# Editing a minibinder against a Streptomyces NTF2 family protein

The target is a Streptomyces protein of the nuclear transport factor 2 family, possibly a single domain of it.

Target sequence: MSTPATDCSVLRDRLDITEVCTRMCWHTDKREWELLRGSVFADTVLVDYTSLHGGKPAEMAAAELIGAWRDRLSGLTSTQHLITNHLVRVTGDTAVATADFQATHLLPNPYGGPLWTLGGHYRFTLRRTPAGWRIDGLTMTTDWAYGNHEIMERSTR

The starting binder is a helical protein of 63 residues: VEELKRELRRLIRELEERGNSPFSDEDDRRSYLESFEDAINSDDEEELREGIYYARRLLARNR

The target's site comprises loop residues P110, Y111, G112, G147, N148 and R157, strand residue Y146, and helix residues E150, E153 and R154. Every structure and binding effect here is computed, not measured. Each design is compared with the baseline, the best design so far. Edited residues always belong to the binder.

## L58F

Q: L58 lies in helix 3, with no known contacts because the starting binder cannot be reliably placed. What does phenylalanine do?

A: The modelled interface improves, and L58F enters the baseline. F58 rests against target E150, where its broad ring probably covers the carbon stem of the glutamate.

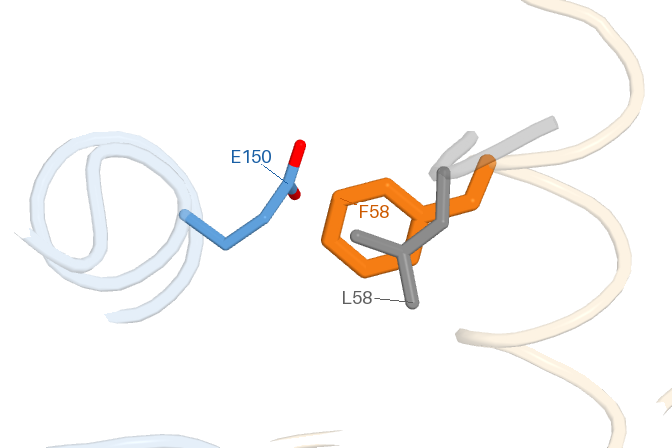
L58F beside target E150, with the old side chain gray, the new one orange and target residues blue. Only one of the repeated predictions is pictured each time, with dashes for its possible hydrogen bonds; the text goes by what most predictions agree on, which may be fewer bonds.

## L48I and F58Y

Q: In helix 3, L48 grazes target Y111 and F58 lies against target E150. What follows from isoleucine and tyrosine?

A: A large predicted loss, leaving the binder's position uncertain. Either the branching near the backbone or the added hydroxyl could be responsible.

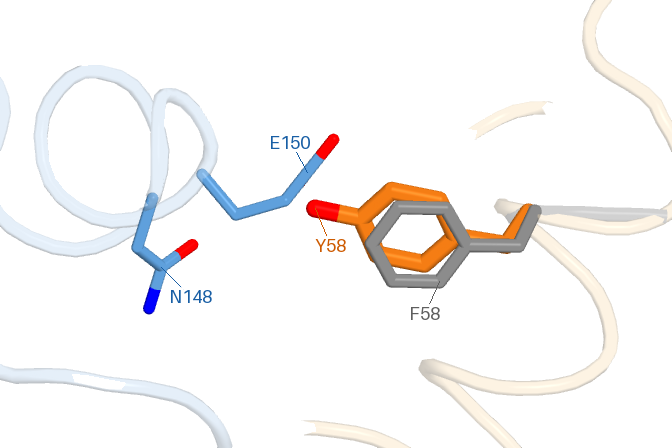
F58Y near target N148 and E150, overlaid on the earlier pose.

## D25N

Q: Loop residue D25 touches target Y146 and hydrogen-bonds to the backbone of target G147. How does asparagine compare?

A: It is inferior by the score, with no dependable placement. A neutral amide may accept that hydrogen bond less well than a carboxylate.

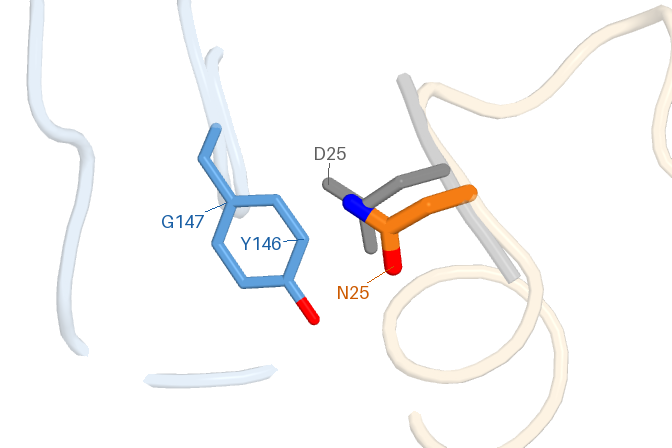
D25N with target Y146 and G147.

## A39L

Q: A39, in helix 2, sits against target Y111. What does leucine do here?

A: It is predicted to destabilize the complex greatly. No clear binding mode remains, perhaps because leucine crowds the tyrosine.

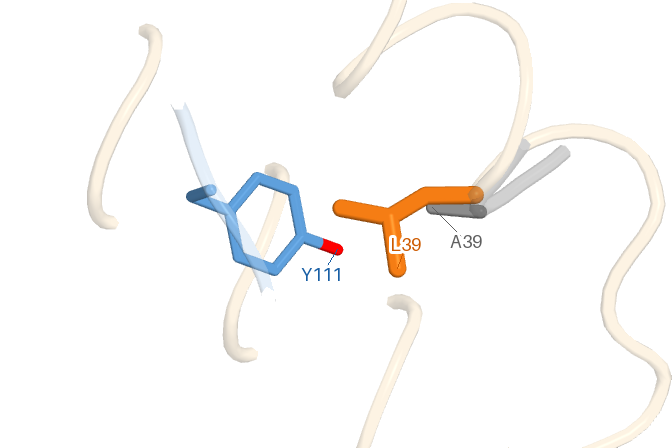
A39L beside target Y111, overlaid on the earlier pose.

## Y54G

Q: Y54, in helix 3, lies against target Y111, E150 and R154 and hydrogen-bonds to R154 and R157. What happens with glycine?

A: The predicted effect is strongly negative, and the docking becomes uncertain. Glycine probably leaves a gap beside Y111 and may also loosen the helix.

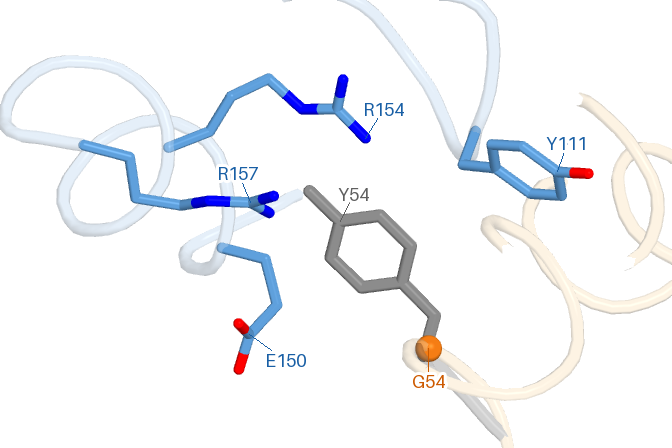
Y54G with target Y111, E150, R154 and R157, overlaid on the earlier pose.

## E50D and Y54F

Q: E50, in helix 3, touches target Y111 and forms salt bridges with target R154 and R157, the hydrogen-bond partners of Y54. What if E50 shortens and Y54 loses its hydroxyl?

A: The modelled interface deteriorates sharply and loses its defined arrangement. Both edits alter groups facing the arginines, but their effects cannot be separated here.

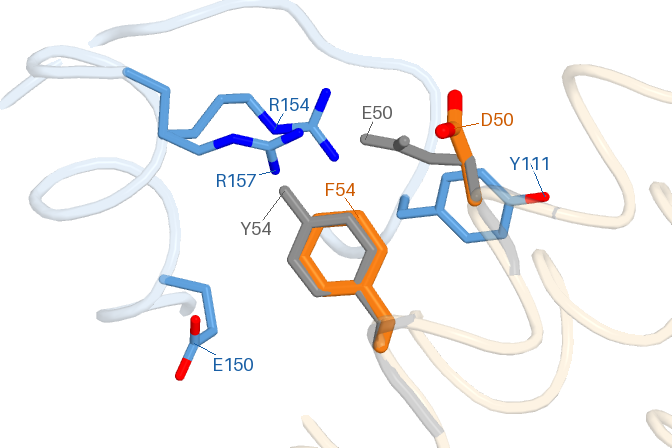
E50D and Y54F with target Y111, E150, R154 and R157, overlaid on the earlier pose.

## E50W

Q: How does tryptophan fare in place of E50, between target Y111 and the arginines?

A: The result is a large predicted loss, without a trustworthy placement. The indole carries no charge and is probably too bulky.

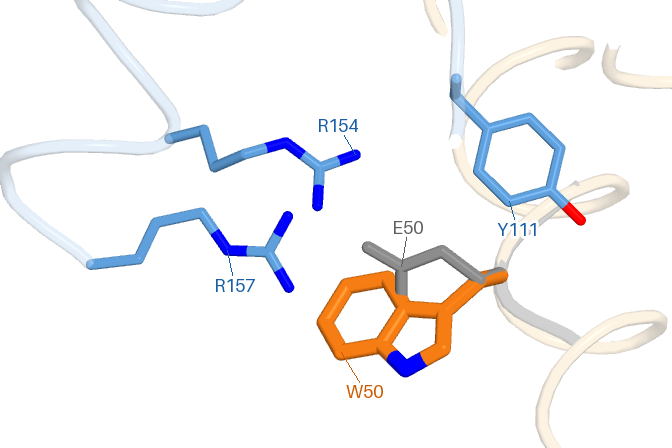
E50W with target Y111, R154 and R157, overlaid on the earlier pose.

## E47L

Q: E47, in helix 3, hydrogen-bonds to target Y111 through its backbone. What does leucine change?

A: It is predicted to stabilize the complex greatly, and E47L joins the baseline. L47 keeps the backbone bond and nestles against target P110 and Y111, while binder A39 slips away from Y111. A nonpolar side chain likely suits these rings better than a charged one.

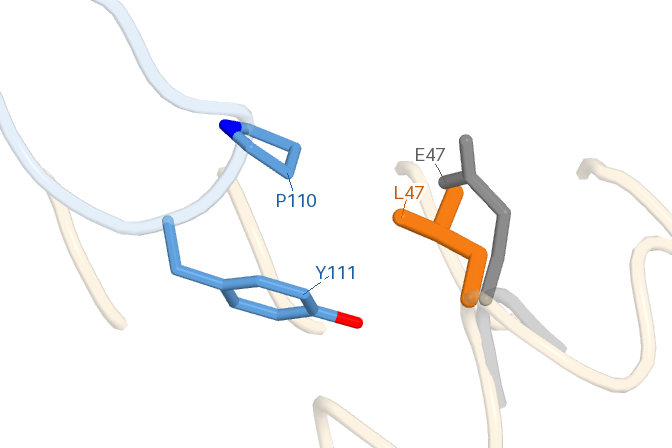
E47L with target P110 and Y111.

## S35L

Q: S35, in helix 2, touches target Y111 and hydrogen-bonds to the backbone of P110 and G112. What does leucine do here?

A: The predicted effect is strongly negative, leaving no settled pose. Leucine has no hydroxyl to offer and probably cannot fit so close to the loop.

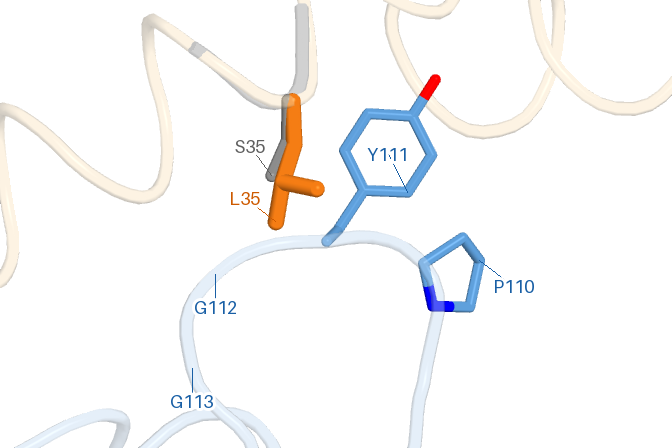
S35L with target P110, Y111, G112 and G113, overlaid on the earlier pose.

## Y32R and L47W

Q: Y32, in helix 2, contacts target Y111, G112, N148 and E150, hydrogen-bonding to N148. L47 covers target P110 and Y111. What do arginine and tryptophan bring?

A: The design is far inferior by the score and cannot be placed reliably. Losing the ring at 32, crowding at 47, or both may explain it.

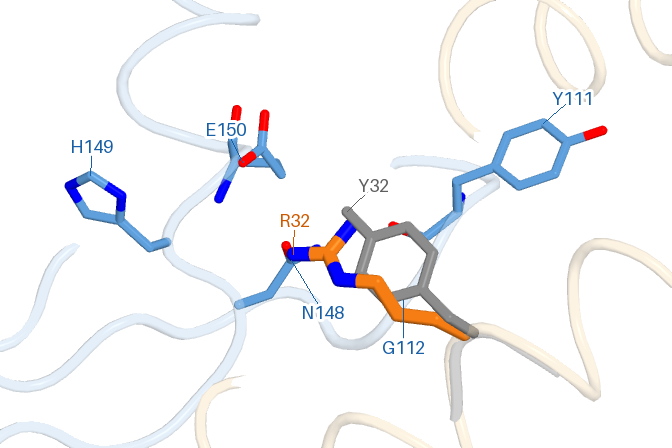
Y32R with target Y111, G112, N148, H149 and E150, overlaid on the earlier pose.

## E50D

Q: E50 still touches target Y111 and pairs with R154 and R157. What does aspartate do alone?

A: The modelled interface holds about level, so the baseline stays. D50 keeps those contacts, and binder Y53 now leans on target E153. This casts suspicion on Y54F in the earlier pair, although that baseline lacked L47.

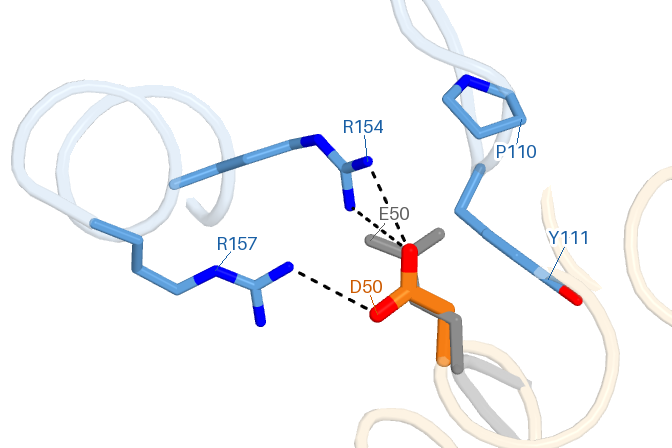
E50D with target P110, Y111, R154 and R157.

## S31L and G51H

Q: S31, in helix 2, touches target G112, and the backbone of G51, in helix 3, hydrogen-bonds to target Y111. What if both grow?

A: The pair is predicted to destabilize the complex severely, and the pose becomes unclear. Either larger side chain might push the target loop away.

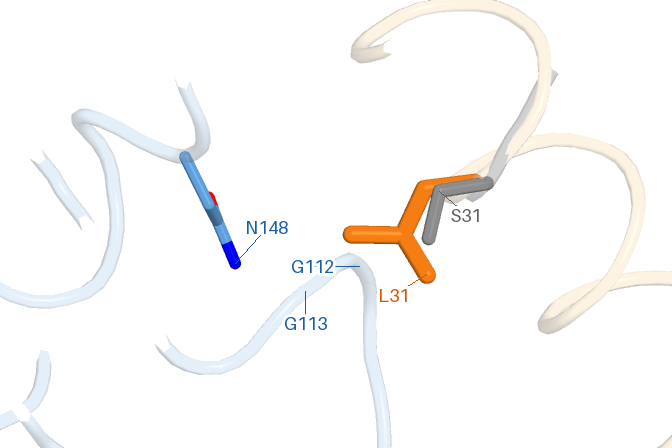
S31L with target G112, G113 and N148, overlaid on the earlier pose.

## A39I

Q: A39 now only brushes target Y111. How does isoleucine fare?

A: It brings a large predicted loss and no credible docking. As with leucine, the likely trouble is too much bulk.

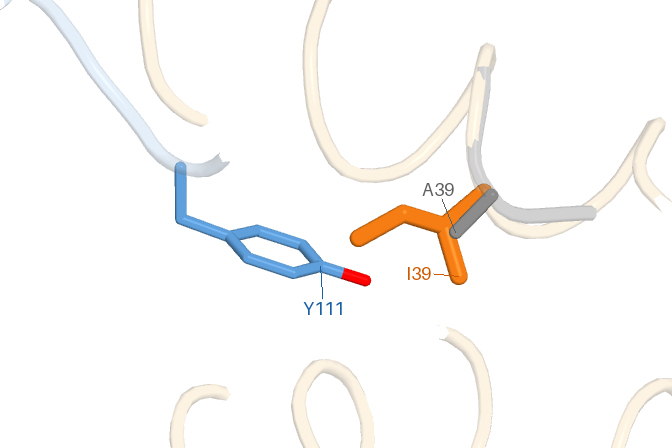
A39I beside target Y111, overlaid on the earlier pose.

## Y53K and Y54L

Q: In helix 3, Y53 hydrogen-bonds to target E153, while Y54 contacts target Y111 and E150 and hydrogen-bonds to R154 and R157. What do lysine and leucine do?

A: The predicted effect is about neutral, and neither edit is kept. K53 finds no lasting partner, L54 touches only Y111, binder A39 returns to Y111, and binder E50 loses its salt bridges. The arginine contacts thus seem dispensable here. The contacts do not explain why this pair is tolerated when the Y54F pair was not.

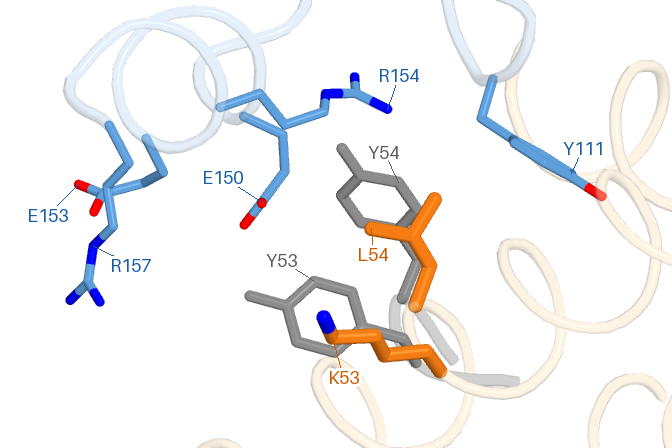
Y53K and Y54L with target Y111, E150, E153, R154 and R157.

## F36Y

Q: F36, in helix 2, presses against target Y111. What does an added hydroxyl do?

A: The modelled interface deteriorates badly, with no clear placement. The hydroxyl may be forced into a tight, nonpolar space.

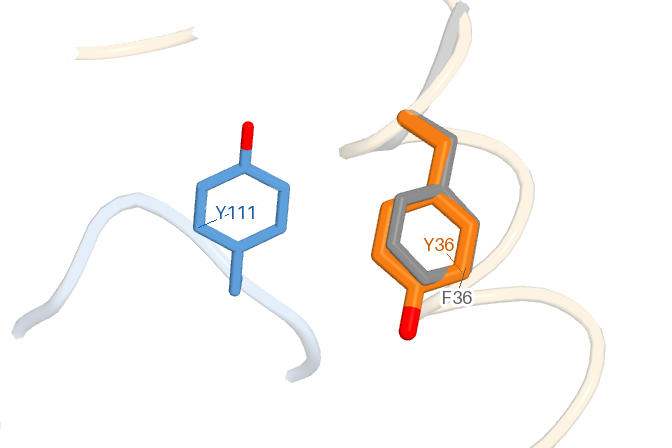
F36Y beside target Y111, overlaid on the earlier pose.

## E50Y

Q: What if tyrosine replaces E50, next to target Y111, R154 and R157?

A: The design is far inferior by the score, its pose unresolved. Since aspartate is tolerated and the salt bridges can lapse, ring bulk may matter more than lost charge.

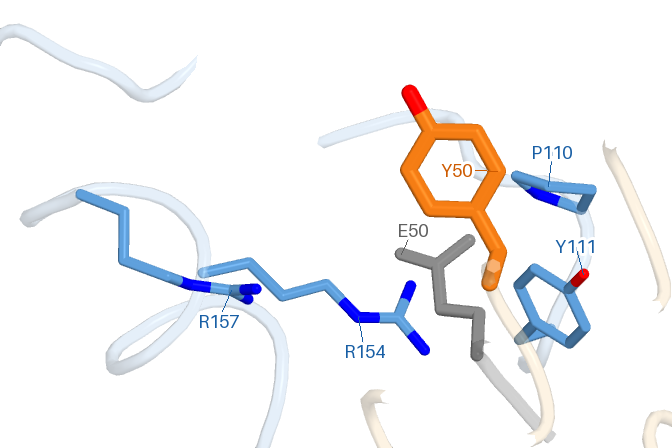
E50Y with target P110, Y111, R154 and R157.

## D28N and R57K

Q: D28, in helix 2, touches target G147, and R57, in helix 3, forms a salt bridge with target E150. What follows from asparagine and lysine?

A: A predicted gain, and both edits enter the baseline. K57 keeps the salt bridge, N28 only skims target G147 and N148, and binder S24 loses its hydrogen bond to the G147 backbone. These contacts do not explain the gain, and neither edit can be credited alone.

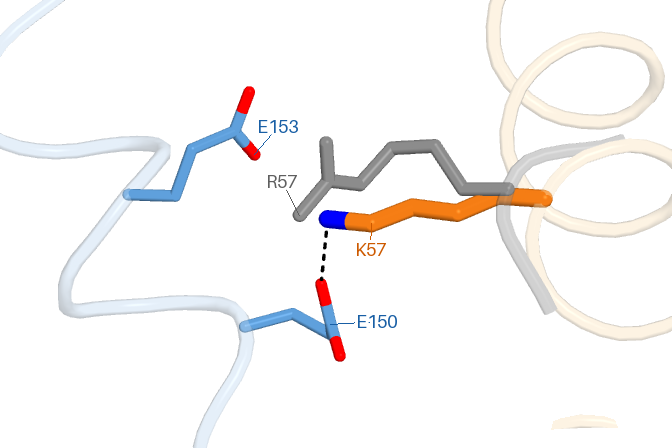
R57K with target E150 and E153.

## What this target wants

The best design carries D28N, E47L, R57K and L58F. It is far superior to the start by the score, with a confidently modelled interface.

Final sequence: VEELKRELRRLIRELEERGNSPFSDEDNRRSYLESFEDAINSDDEELLREGIYYARKFLARNR

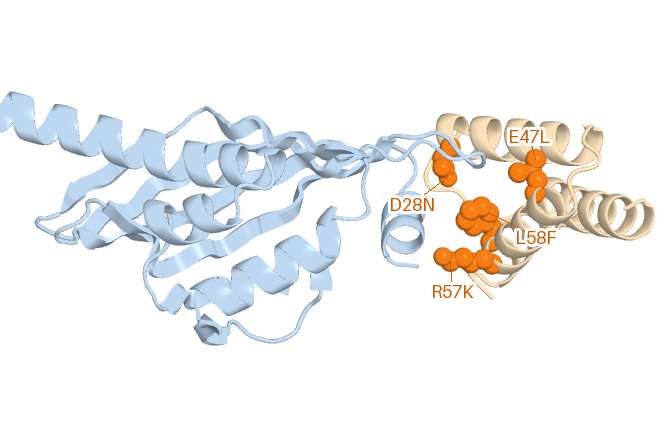
The final complex, with the target pale blue, the binder pale orange and the changed side chains as orange spheres.

The predictions favor a close fit around target Y111 and its loop. On the binder, that means leucine at 47, phenylalanine at 36, a small hydrogen-bonding serine at 35, alanine at 39 and a substantial side chain at 54. Binder Y32, S31 and G51 also line this loop, though they were changed only in pairs.

Around target E150, the models favor phenylalanine at binder position 58, with salt bridges from binder K57 and R61. Binder position 50 accepts either acidic residue opposite the target's arginines, and aspartate is preferred to asparagine at 25, beside target Y146.

The predictions argue against larger side chains at 35 and 39, a hydroxyl at 36, aromatic rings at 50 and glycine at 54.